The starting design is an antibody Fv that sits against acyl carrier protein MmaB from Mycobacterium marinum, holding a mostly helical surface with its heavy-chain CDR loops.

Target sequence: MADPVRQRILLAVCDVLYIDETDLIDGDATDLRDLGLDSVRFVLLMKRLGVDRESELPSRLAENLSIEGWVSELSQSELESPT

Starting design: VH: QVQLVQSGAEVKKPGASVKVSCKGSGYDFAWYNIHWVRQAPGQRLEWIGEIFPIIRRIKYNQKFKGRVTLTVDISASTAYMELSSLRSEDTAVYYCARVTGDPDEPYDVIWGQGTLVTVSS VL: DVVMTQSPLSLPVTPGEPASISCRSSQSLLDSSGDTDLNWYLQKPGQSPQLLIYGDSNRASGVPDRFSGSGSGTDFTLKISRVEAEDVGVYYCMQLNFLPYTFGQGTKVEIK

This is the structural model for those sequences.
């Protein structure tokens, strides 16, 4: 069964970083900084994913800059505020 | 009002290290790039590196690789540049600069006042 | 490294007259997306640099419209349509297309 949180993160990452899923050399553990994540793209991703800059969530996302890490953090958020 | 306030002038001997601070105020510190640039007397500006605090993405000018370290303390809204193994040619004014990263925000570059580092025996 | 070459290095001006500063890069300033990241700064005497132009032709907030930037590829120009006394200082171009980012040597503009 597809994980809707993972799918939302994957689509956002691919759109903002101009990549596709085959660029994920280490799968979901791929460090997004190796794929061009920078200041502009991190800001765009937070906006795309509906993450409030003033919350604790950006700092937690920054502790594991990968789809896998972001799925973990945003799955907790989605359980409280499903979209 | 966005401001960057740097630490005061330093006099160092060759072989020592210096750590320059850059305190940001009036904006959300973690969300803007900080660049470091220096200007030796009578010389052009020279880019040292940059740090994006929230994800700690750092880029260095390879000219300084191994001698420069960029760090941040987000809770203190302060960026640091440490330069080691100082030589006389490192005598310069060192600047920090904040660069807008959000494409929906008007682009701007805000500079600190500069920190004179003098390296002499 | 991309070398940025400015001319002239010294530019004495009469207030009210136009001024033009050239900046040439050692390679084309186009990334894979076709974007040019060339900034112009003014460093007034005793001050930190201040942004005038970004992306070769966009005026920064609060910059008077007598300043304009243009160019493409390797050749870029900053123009001041009517120089004022407050415009004296050293003008720098900076490329941000390729690491390391590099500056021109500066053009000192002064009243003659």
């Amino acid at each position: 069964m597809a994980d809707p949180v993972r799918q939302r993160i994957l689509l956002a990452v691919c759109d903002v970083l101009y990549i596709d899923e085959t660029d994920l050399i280490d799968g979901d553990a791929t460090d997004l900084r190796d794929l061009g994540l920078d200041s502009v793209r991190f800001v765009l991703l937070m906006k795309r994913l509906g993450v409030d800059r003033e919350s604790e969530l950006p700092s937690r996302l920054a502790e594991n800059l990968s789809i896998e890490g972001w799925v973990s953090e945003l799955s907790q958020s989605e359980l409280e505020s499903p979209t | 009002q966005v401001q960057l306030v740097q630490s005061g002038a330093e006099v160092k001997k060759p072989g020592a290290s210096v750590k320059v601070s850059c305190k940001g105020s009036g904006y959300d510190f973690a969300w803007y790039n900080i660049h470091w640039v220096r200007q030796a007397p009578g010389q052009r500006l020279e880019w040292i590196g940059e740090i994006f605090p929230i994800i700690r993405r750092i880029k260095y000018n390879q000219k300084f690789k191994g001698r420069v370290t960029l760090t941040v303390d987000i809770s203190a809204s302060t960026a640091y540049m440490e330069l080691s193994s100082l030589r006389s040619e490192d005598t310069a004014v060192y600047y920090c600069a904040r660069v807008t990263g959000d494409p929906d925000e008007p682009y701007d570059v805000i500079w600190g006042q500069g920190t004179l580092v003098t390296v002499s025996s | 490294d991309v070398v940025m070459t400015q001319s002239p290095l010294s530019l004495p001006v009469t207030p009210g007259e136009p001024a033009s500063i050239s900046c040439r890069s050692s390679q084309s300033l186009l990334d894979s997306s076709g974007d040019t990241d060339l900034n112009w700064y003014l460093q007034k005497p005793g001050q930190s640099p201040q942004l005038l132009i970004y992306g070769d032709s966009n005026r920064a907030s609060g910059v008077p419209d007598r300043f304009s930037g243009s160019g493409s590829g390797t050749d870029f120009t900053l123009k001041i349509s009517r120089v004022e006394a407050e415009d004296v200082g050293v003008y720098y171009c900076m490329q941000l297309n390729f690491l390391p980012y590099t500056f021109g040597q500066g053009t000192k503009v002064e009243i003659k």

All structures and outcomes here come from computation, not from experiment. Residues are numbered sequentially along each chain, not by an antibody numbering scheme.

In CDR-H1, heavy-chain W31 lies across target F42, V43, M46, R53 and P58, while heavy-chain N33 hydrogen-bonds to target S39. In CDR-H2, heavy-chain F52, I54 and I55 gather around target F42, and heavy-chain R57 hydrogen-bonds to the backbone of target R33 and L37. In CDR-H3, heavy-chain P103 rests on target V40 and L44, flanked by heavy-chain D102 and D104, which form salt bridges with target K47. Each mutant is compared with the parent sequence, meaning the best design so far.

The predicted consequence of heavy-chain I55->V is weakened binding. This CDR-H2 isoleucine touches target L37, F42 and L65, and its backbone hydrogen-bonds to target R33. Valine, a carbon shorter, keeps target F42 and L65 and meets A62, but loses L37 and the hydrogen bond. It probably fills this hydrophobic patch less well, and isoleucine stays.

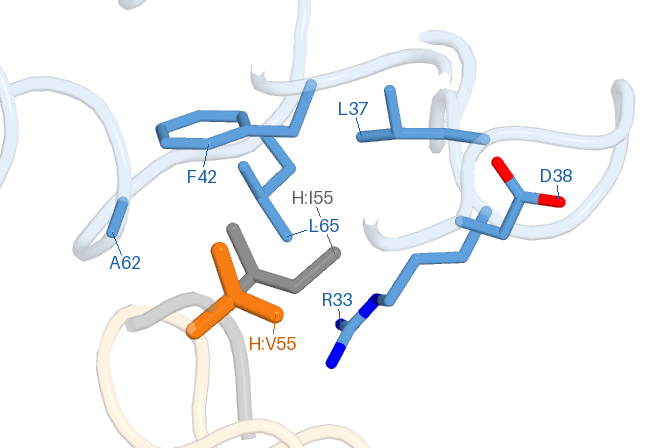
Heavy-chain I55->V, with the old side chain in gray, the new one in orange, and target residues including R33, L37, F42 and L65 in blue. Dashes in these pictures mark polar contacts in a single prediction; the text follows the consensus of the predictions, so the two can differ.

Model output for heavy-chain W31->R is severely impaired binding to the target. Tryptophan spreads its ring over target F42, V43, M46, R53 and P58, whereas the arginine cannot be placed reliably, so its contacts are unknown. A flexible, positive side chain is plausibly a poor match for a largely nonpolar patch that already includes target R53. The mutation is dropped.

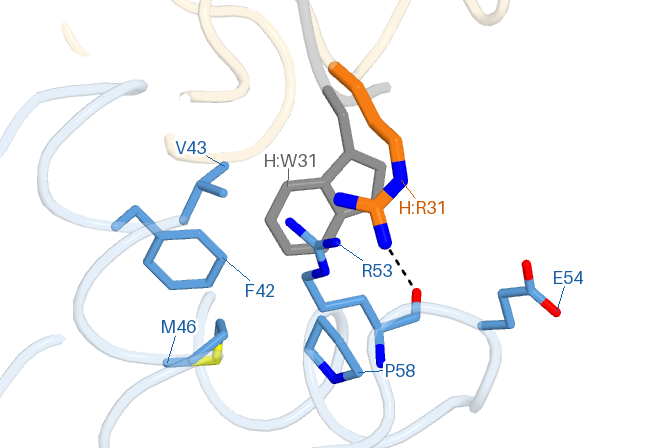
Heavy-chain W31->R beside target F42, V43, M46, R53, E54 and P58.

The computed binding call for heavy-chain N33->E is a gain. Asparagine at this CDR-H1 position hydrogen-bonds to target S39, and glutamate keeps that bond while also packing against the serine. Its extra length may allow a closer fit, and a carboxylate is a good acceptor for a hydroxyl group. This mutant becomes the parent sequence.

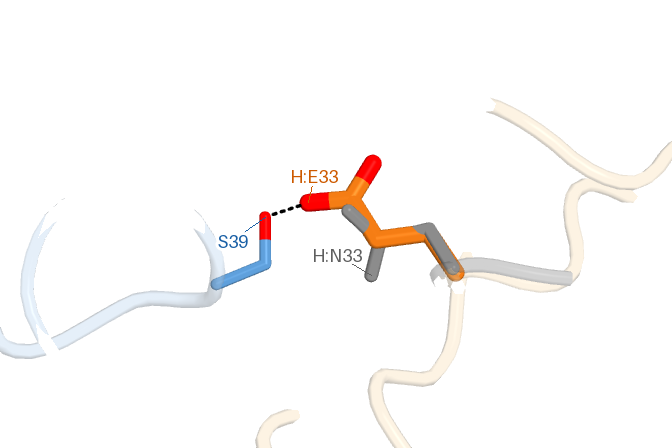
Heavy-chain N33->E beside target S39.

For heavy-chain I55->W, predicted affinity shows a steep decline from the parent sequence. Tryptophan keeps the contacts isoleucine now makes with target L37, D38, F42 and L65 and adds A62, but the backbone hydrogen bond to target R33 goes. Nearby, heavy-chain F52 leaves target D38, heavy-chain R57 loses its hydrogen bond to target L37, and heavy-chain I54 meets target S59. The bulky ring seems to fit only by disturbing the loop, and it is not kept.

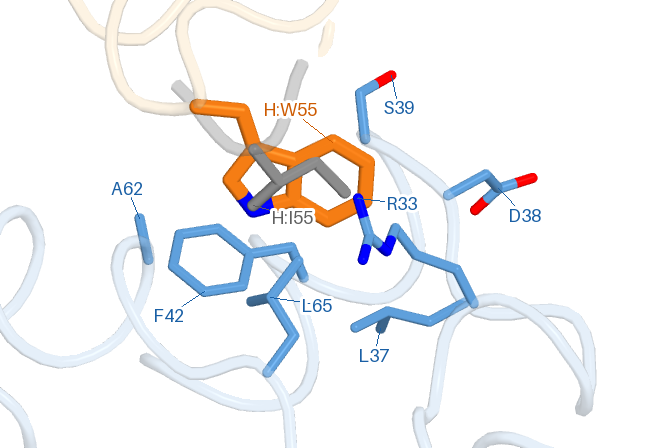
Heavy-chain I55->W among target R33, L37, D38, F42, A62 and L65.

With heavy-chain W31->Y, binding is expected to fall far below that of the parent sequence. Tyrosine still reaches target F42, R53 and P58, but no longer covers V43 and M46. Contact with target D38 also passes from heavy-chain I55 to R57. An aromatic ring alone appears insufficient, probably because it takes tryptophan's broader surface to span the patch, so tryptophan remains.

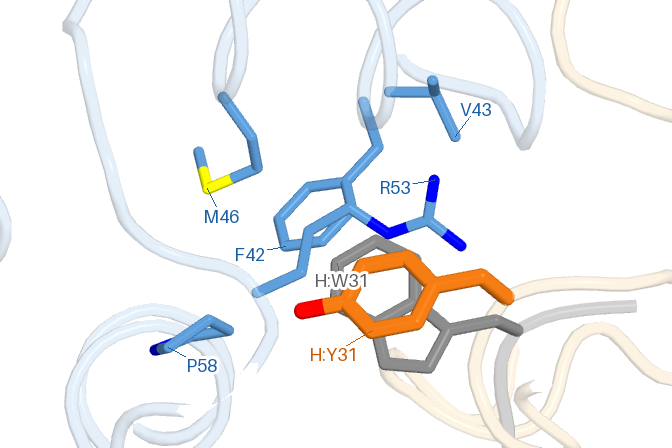
Heavy-chain W31->Y beside target F42, V43, M46, R53 and P58.

The modelled consequence of heavy-chain I55->L is weaker binding. Like valine, leucine touches target F42, A62 and L65, giving up L37, D38 and the backbone hydrogen bond to R33. Target D38 also loses heavy-chain F52 and gains heavy-chain R57 as a partner. Leucine and isoleucine are the same size but branch differently, which suggests that shape matters here as well as volume. The parent sequence stands.

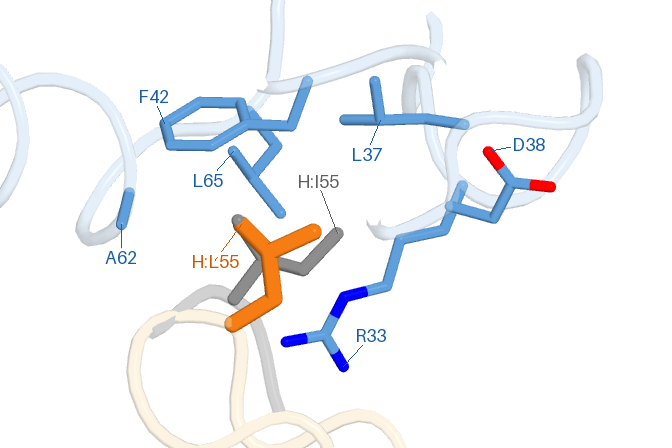
Heavy-chain I55->L among target R33, L37, D38, F42, A62 and L65.

For heavy-chain R56->Q, the model gives essentially unaltered binding. Both side chains only graze target R33 from this CDR-H2 position, so removing the positive charge apparently changes little at the interface. With no clear advantage, the mutation is not carried forward.

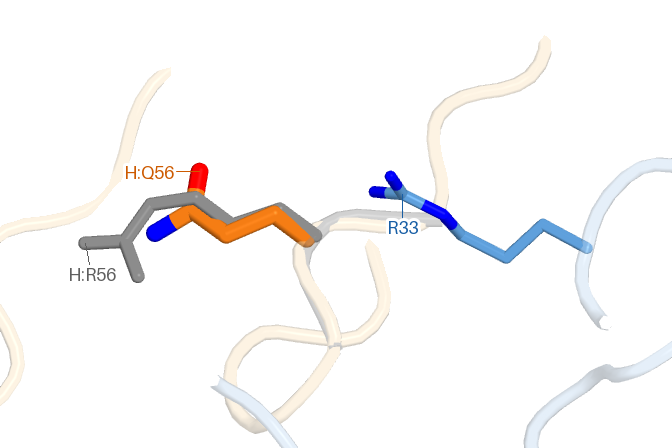
Heavy-chain R56->Q near target R33.

The predicted binding call for heavy-chain F52->T is a loss. Phenylalanine lies against target D38, S39 and F42, while threonine reaches only S39. Heavy-chain E33 also loses its hydrogen bond and packing with target S39, and contact with target V43 shifts from heavy-chain D102 to P103. New hydrogen bonds from heavy-chain R56 to target R33 and A62 do not appear to compensate. The ring, which may both cover the target and help position its neighbours, is retained.

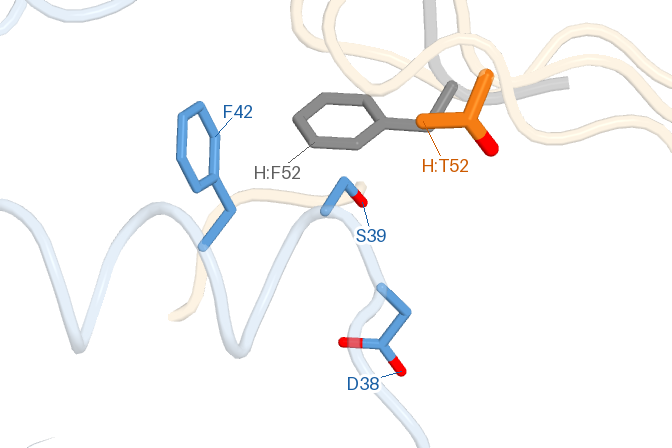
Heavy-chain F52->T beside target D38, S39 and F42.

Computed affinity for heavy-chain G101->L declines from the parent sequence. This CDR-H3 glycine only brushes target S39 and V40, whereas leucine presses against both and against V43. Heavy-chain F52 trades target D38 for V43, heavy-chain E33 stops packing against target S39, and heavy-chain I55 loses its backbone hydrogen bond to target R33. Leucine may crowd its neighbours enough to outweigh its own new contacts, and it is set aside.

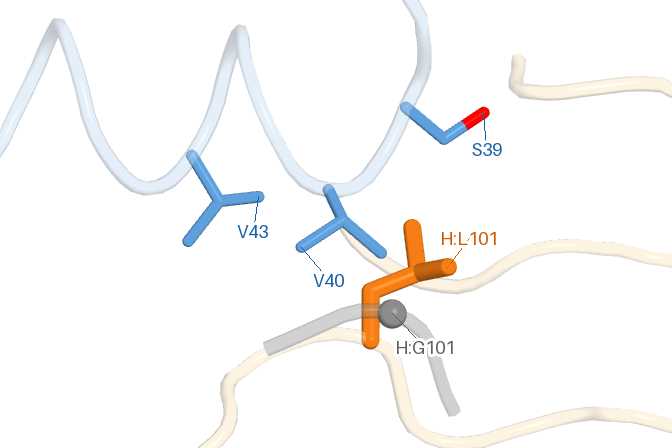
Heavy-chain G101->L beside target S39, V40 and V43.

Once heavy-chain G101->V is introduced, binding is expected to increase relative to the parent sequence. Valine turns glycine's glancing approach to target S39 into real packing. Heavy-chain F52 and I55 lose target D38, and the I55 backbone again loses its hydrogen bond to target R33, so that bond cannot be essential. Unlike leucine, valine leaves heavy-chain E33 packed against target S39, which suggests that it fills the gap without overfilling it. The mutation joins heavy-chain N33->E in the parent sequence.

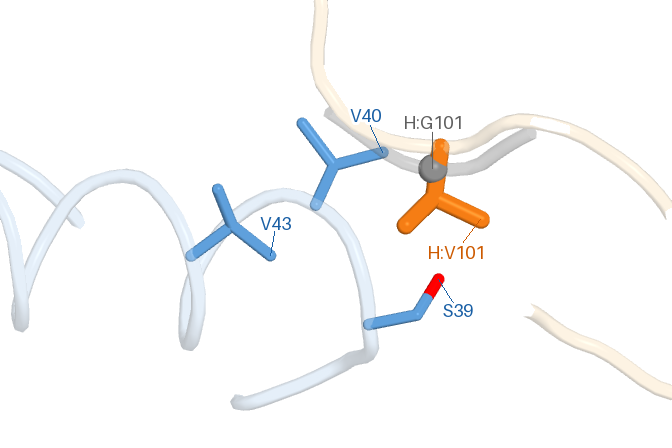
Heavy-chain G101->V beside target S39, V40 and V43.

The predicted consequence of heavy-chain I58->T is roughly preserved binding. Neither residue makes a lasting contact with the target from this CDR-H2 position, which fits the indifference to a smaller, more polar side chain. The parent sequence keeps isoleucine.

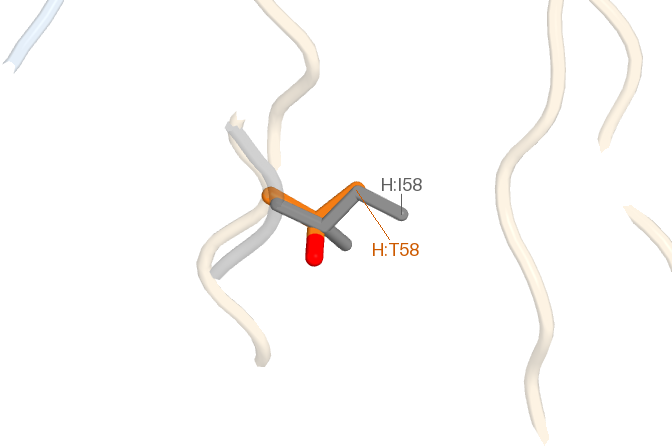
Heavy-chain I58->T, with no target residue near enough to be drawn.

Model output for heavy-chain D102->E is impaired binding. In the parent sequence, this CDR-H3 aspartate forms salt bridges with target K47 and R53 and touches V43. Glutamate keeps the salt bridges but loses V43, and heavy-chain P103 comes away from target V40 and L44, although heavy-chain V101 picks up V40. Since the charge is unchanged, the longer side chain probably shifts the loop at the expense of packing. Aspartate stays.

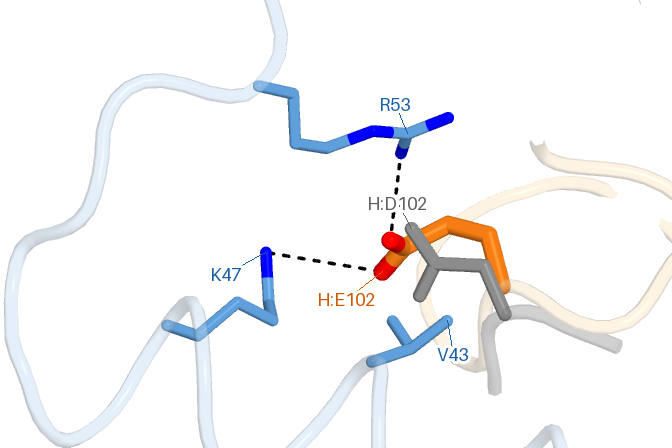
Heavy-chain D102->E beside target V43, K47 and R53.

The computed binding call for heavy-chain P103->K is no real change. Proline rests on target V40 and L44, and lysine keeps only V40. Its aliphatic stem may stand in for part of the proline ring, and the contact with target L44 seems dispensable by itself. The mutation is not adopted.

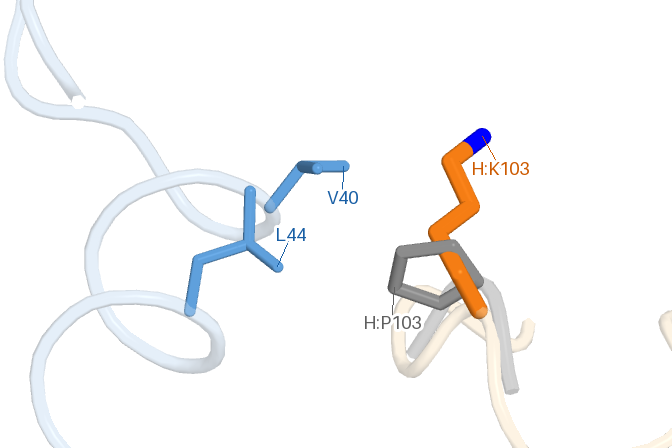
Heavy-chain P103->K beside target V40 and L44.

Predicted affinity for heavy-chain R57->L improves on the parent sequence. Arginine here lies against target R33 and hydrogen-bonds to the backbone of target L37. Leucine gives up that bond, keeps target R33 and adds packing against D38. A compact, neutral side chain may fit better while avoiding a positive charge next to the target's arginine. This mutation is carried forward.

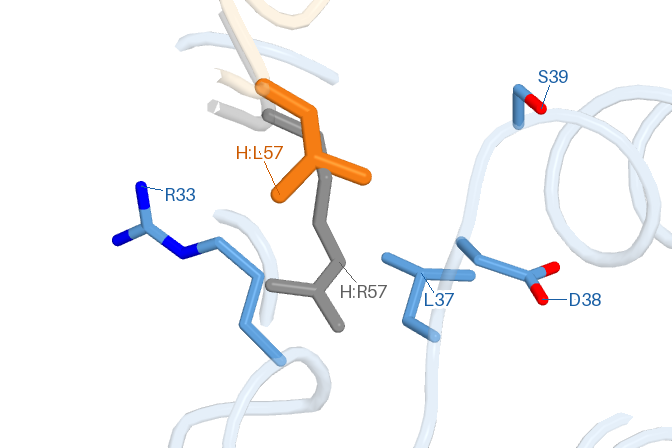
Heavy-chain R57->L beside target R33, L37, D38 and S39.

With heavy-chain I54->Y, binding is expected to decrease sharply relative to the parent sequence. Isoleucine sits against target F42 and P58. Tyrosine keeps both and adds target S59, while heavy-chain L57 loses target R33. The larger ring may strain CDR-H2, but these modest contact changes do not explain so large a drop. Isoleucine is kept.

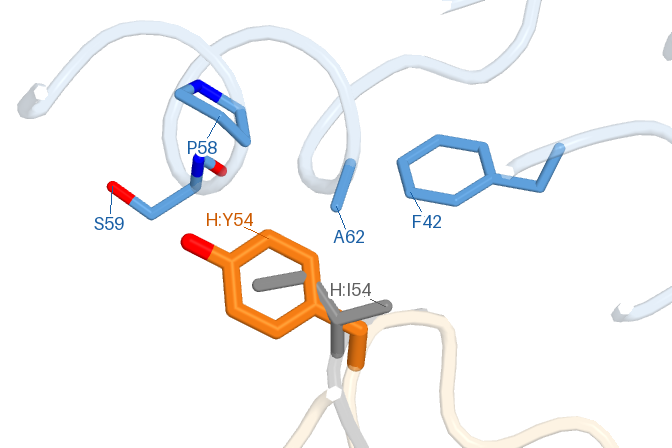
Heavy-chain I54->Y beside target F42, P58, S59 and A62.

The best design in the series carries heavy-chain N33->E + R57->L + G101->V, with the light-chain sequence unchanged. It is predicted to bind far better than the starting design, and its interface is modelled with confidence.

Final design: VH: QVQLVQSGAEVKKPGASVKVSCKGSGYDFAWYEIHWVRQAPGQRLEWIGEIFPIIRLIKYNQKFKGRVTLTVDISASTAYMELSSLRSEDTAVYYCARVTVDPDEPYDVIWGQGTLVTVSS VL: DVVMTQSPLSLPVTPGEPASISCRSSQSLLDSSGDTDLNWYLQKPGQSPQLLIYGDSNRASGVPDRFSGSGSGTDFTLKISRVEAEDVGVYYCMQLNFLPYTFGQGTKVEIK

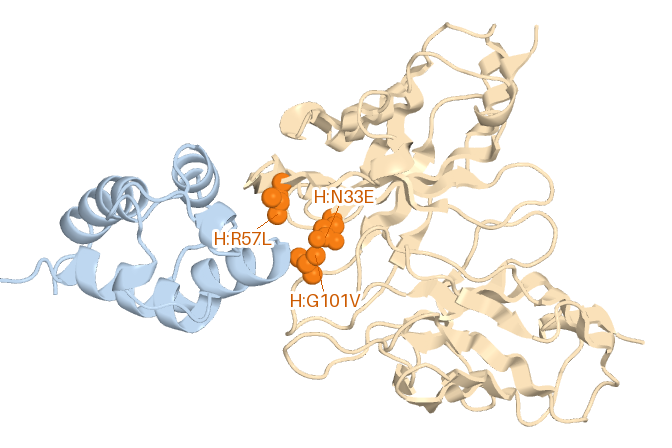
The whole final complex, with the target in pale blue, the binder in pale orange, and the side chains that differ from the start as orange spheres.

Against MmaB, the predictions favor a closely fitted hydrophobic cluster around target F42. That means tryptophan at heavy-chain 31, reaching across to target V43 and M46, phenylalanine at heavy-chain 52, and isoleucine at heavy-chain 54 and 55. Around target S39, they favor a hydrogen-bonding glutamate at heavy-chain 33 and a compact valine at heavy-chain 101. Beside target R33, leucine is preferred to arginine at heavy-chain 57. The best design also meets target K47 and R53 with aspartate at heavy-chain 102, and K47 with aspartate at heavy-chain 104, though the latter is never varied. Heavy-chain 56, 58 and 103 each tolerate the one substitution tried.

The predictions argue against shrinking or charging heavy-chain 31, removing the ring at 52, placing large aromatics at 54 or 55, and extending 101 to leucine. Even conservative swaps at heavy-chain 55 and 102 carry a predicted cost. Overall, they favor side chains whose length and shape suit the site without displacing their neighbours, rather than those that simply touch more of the target.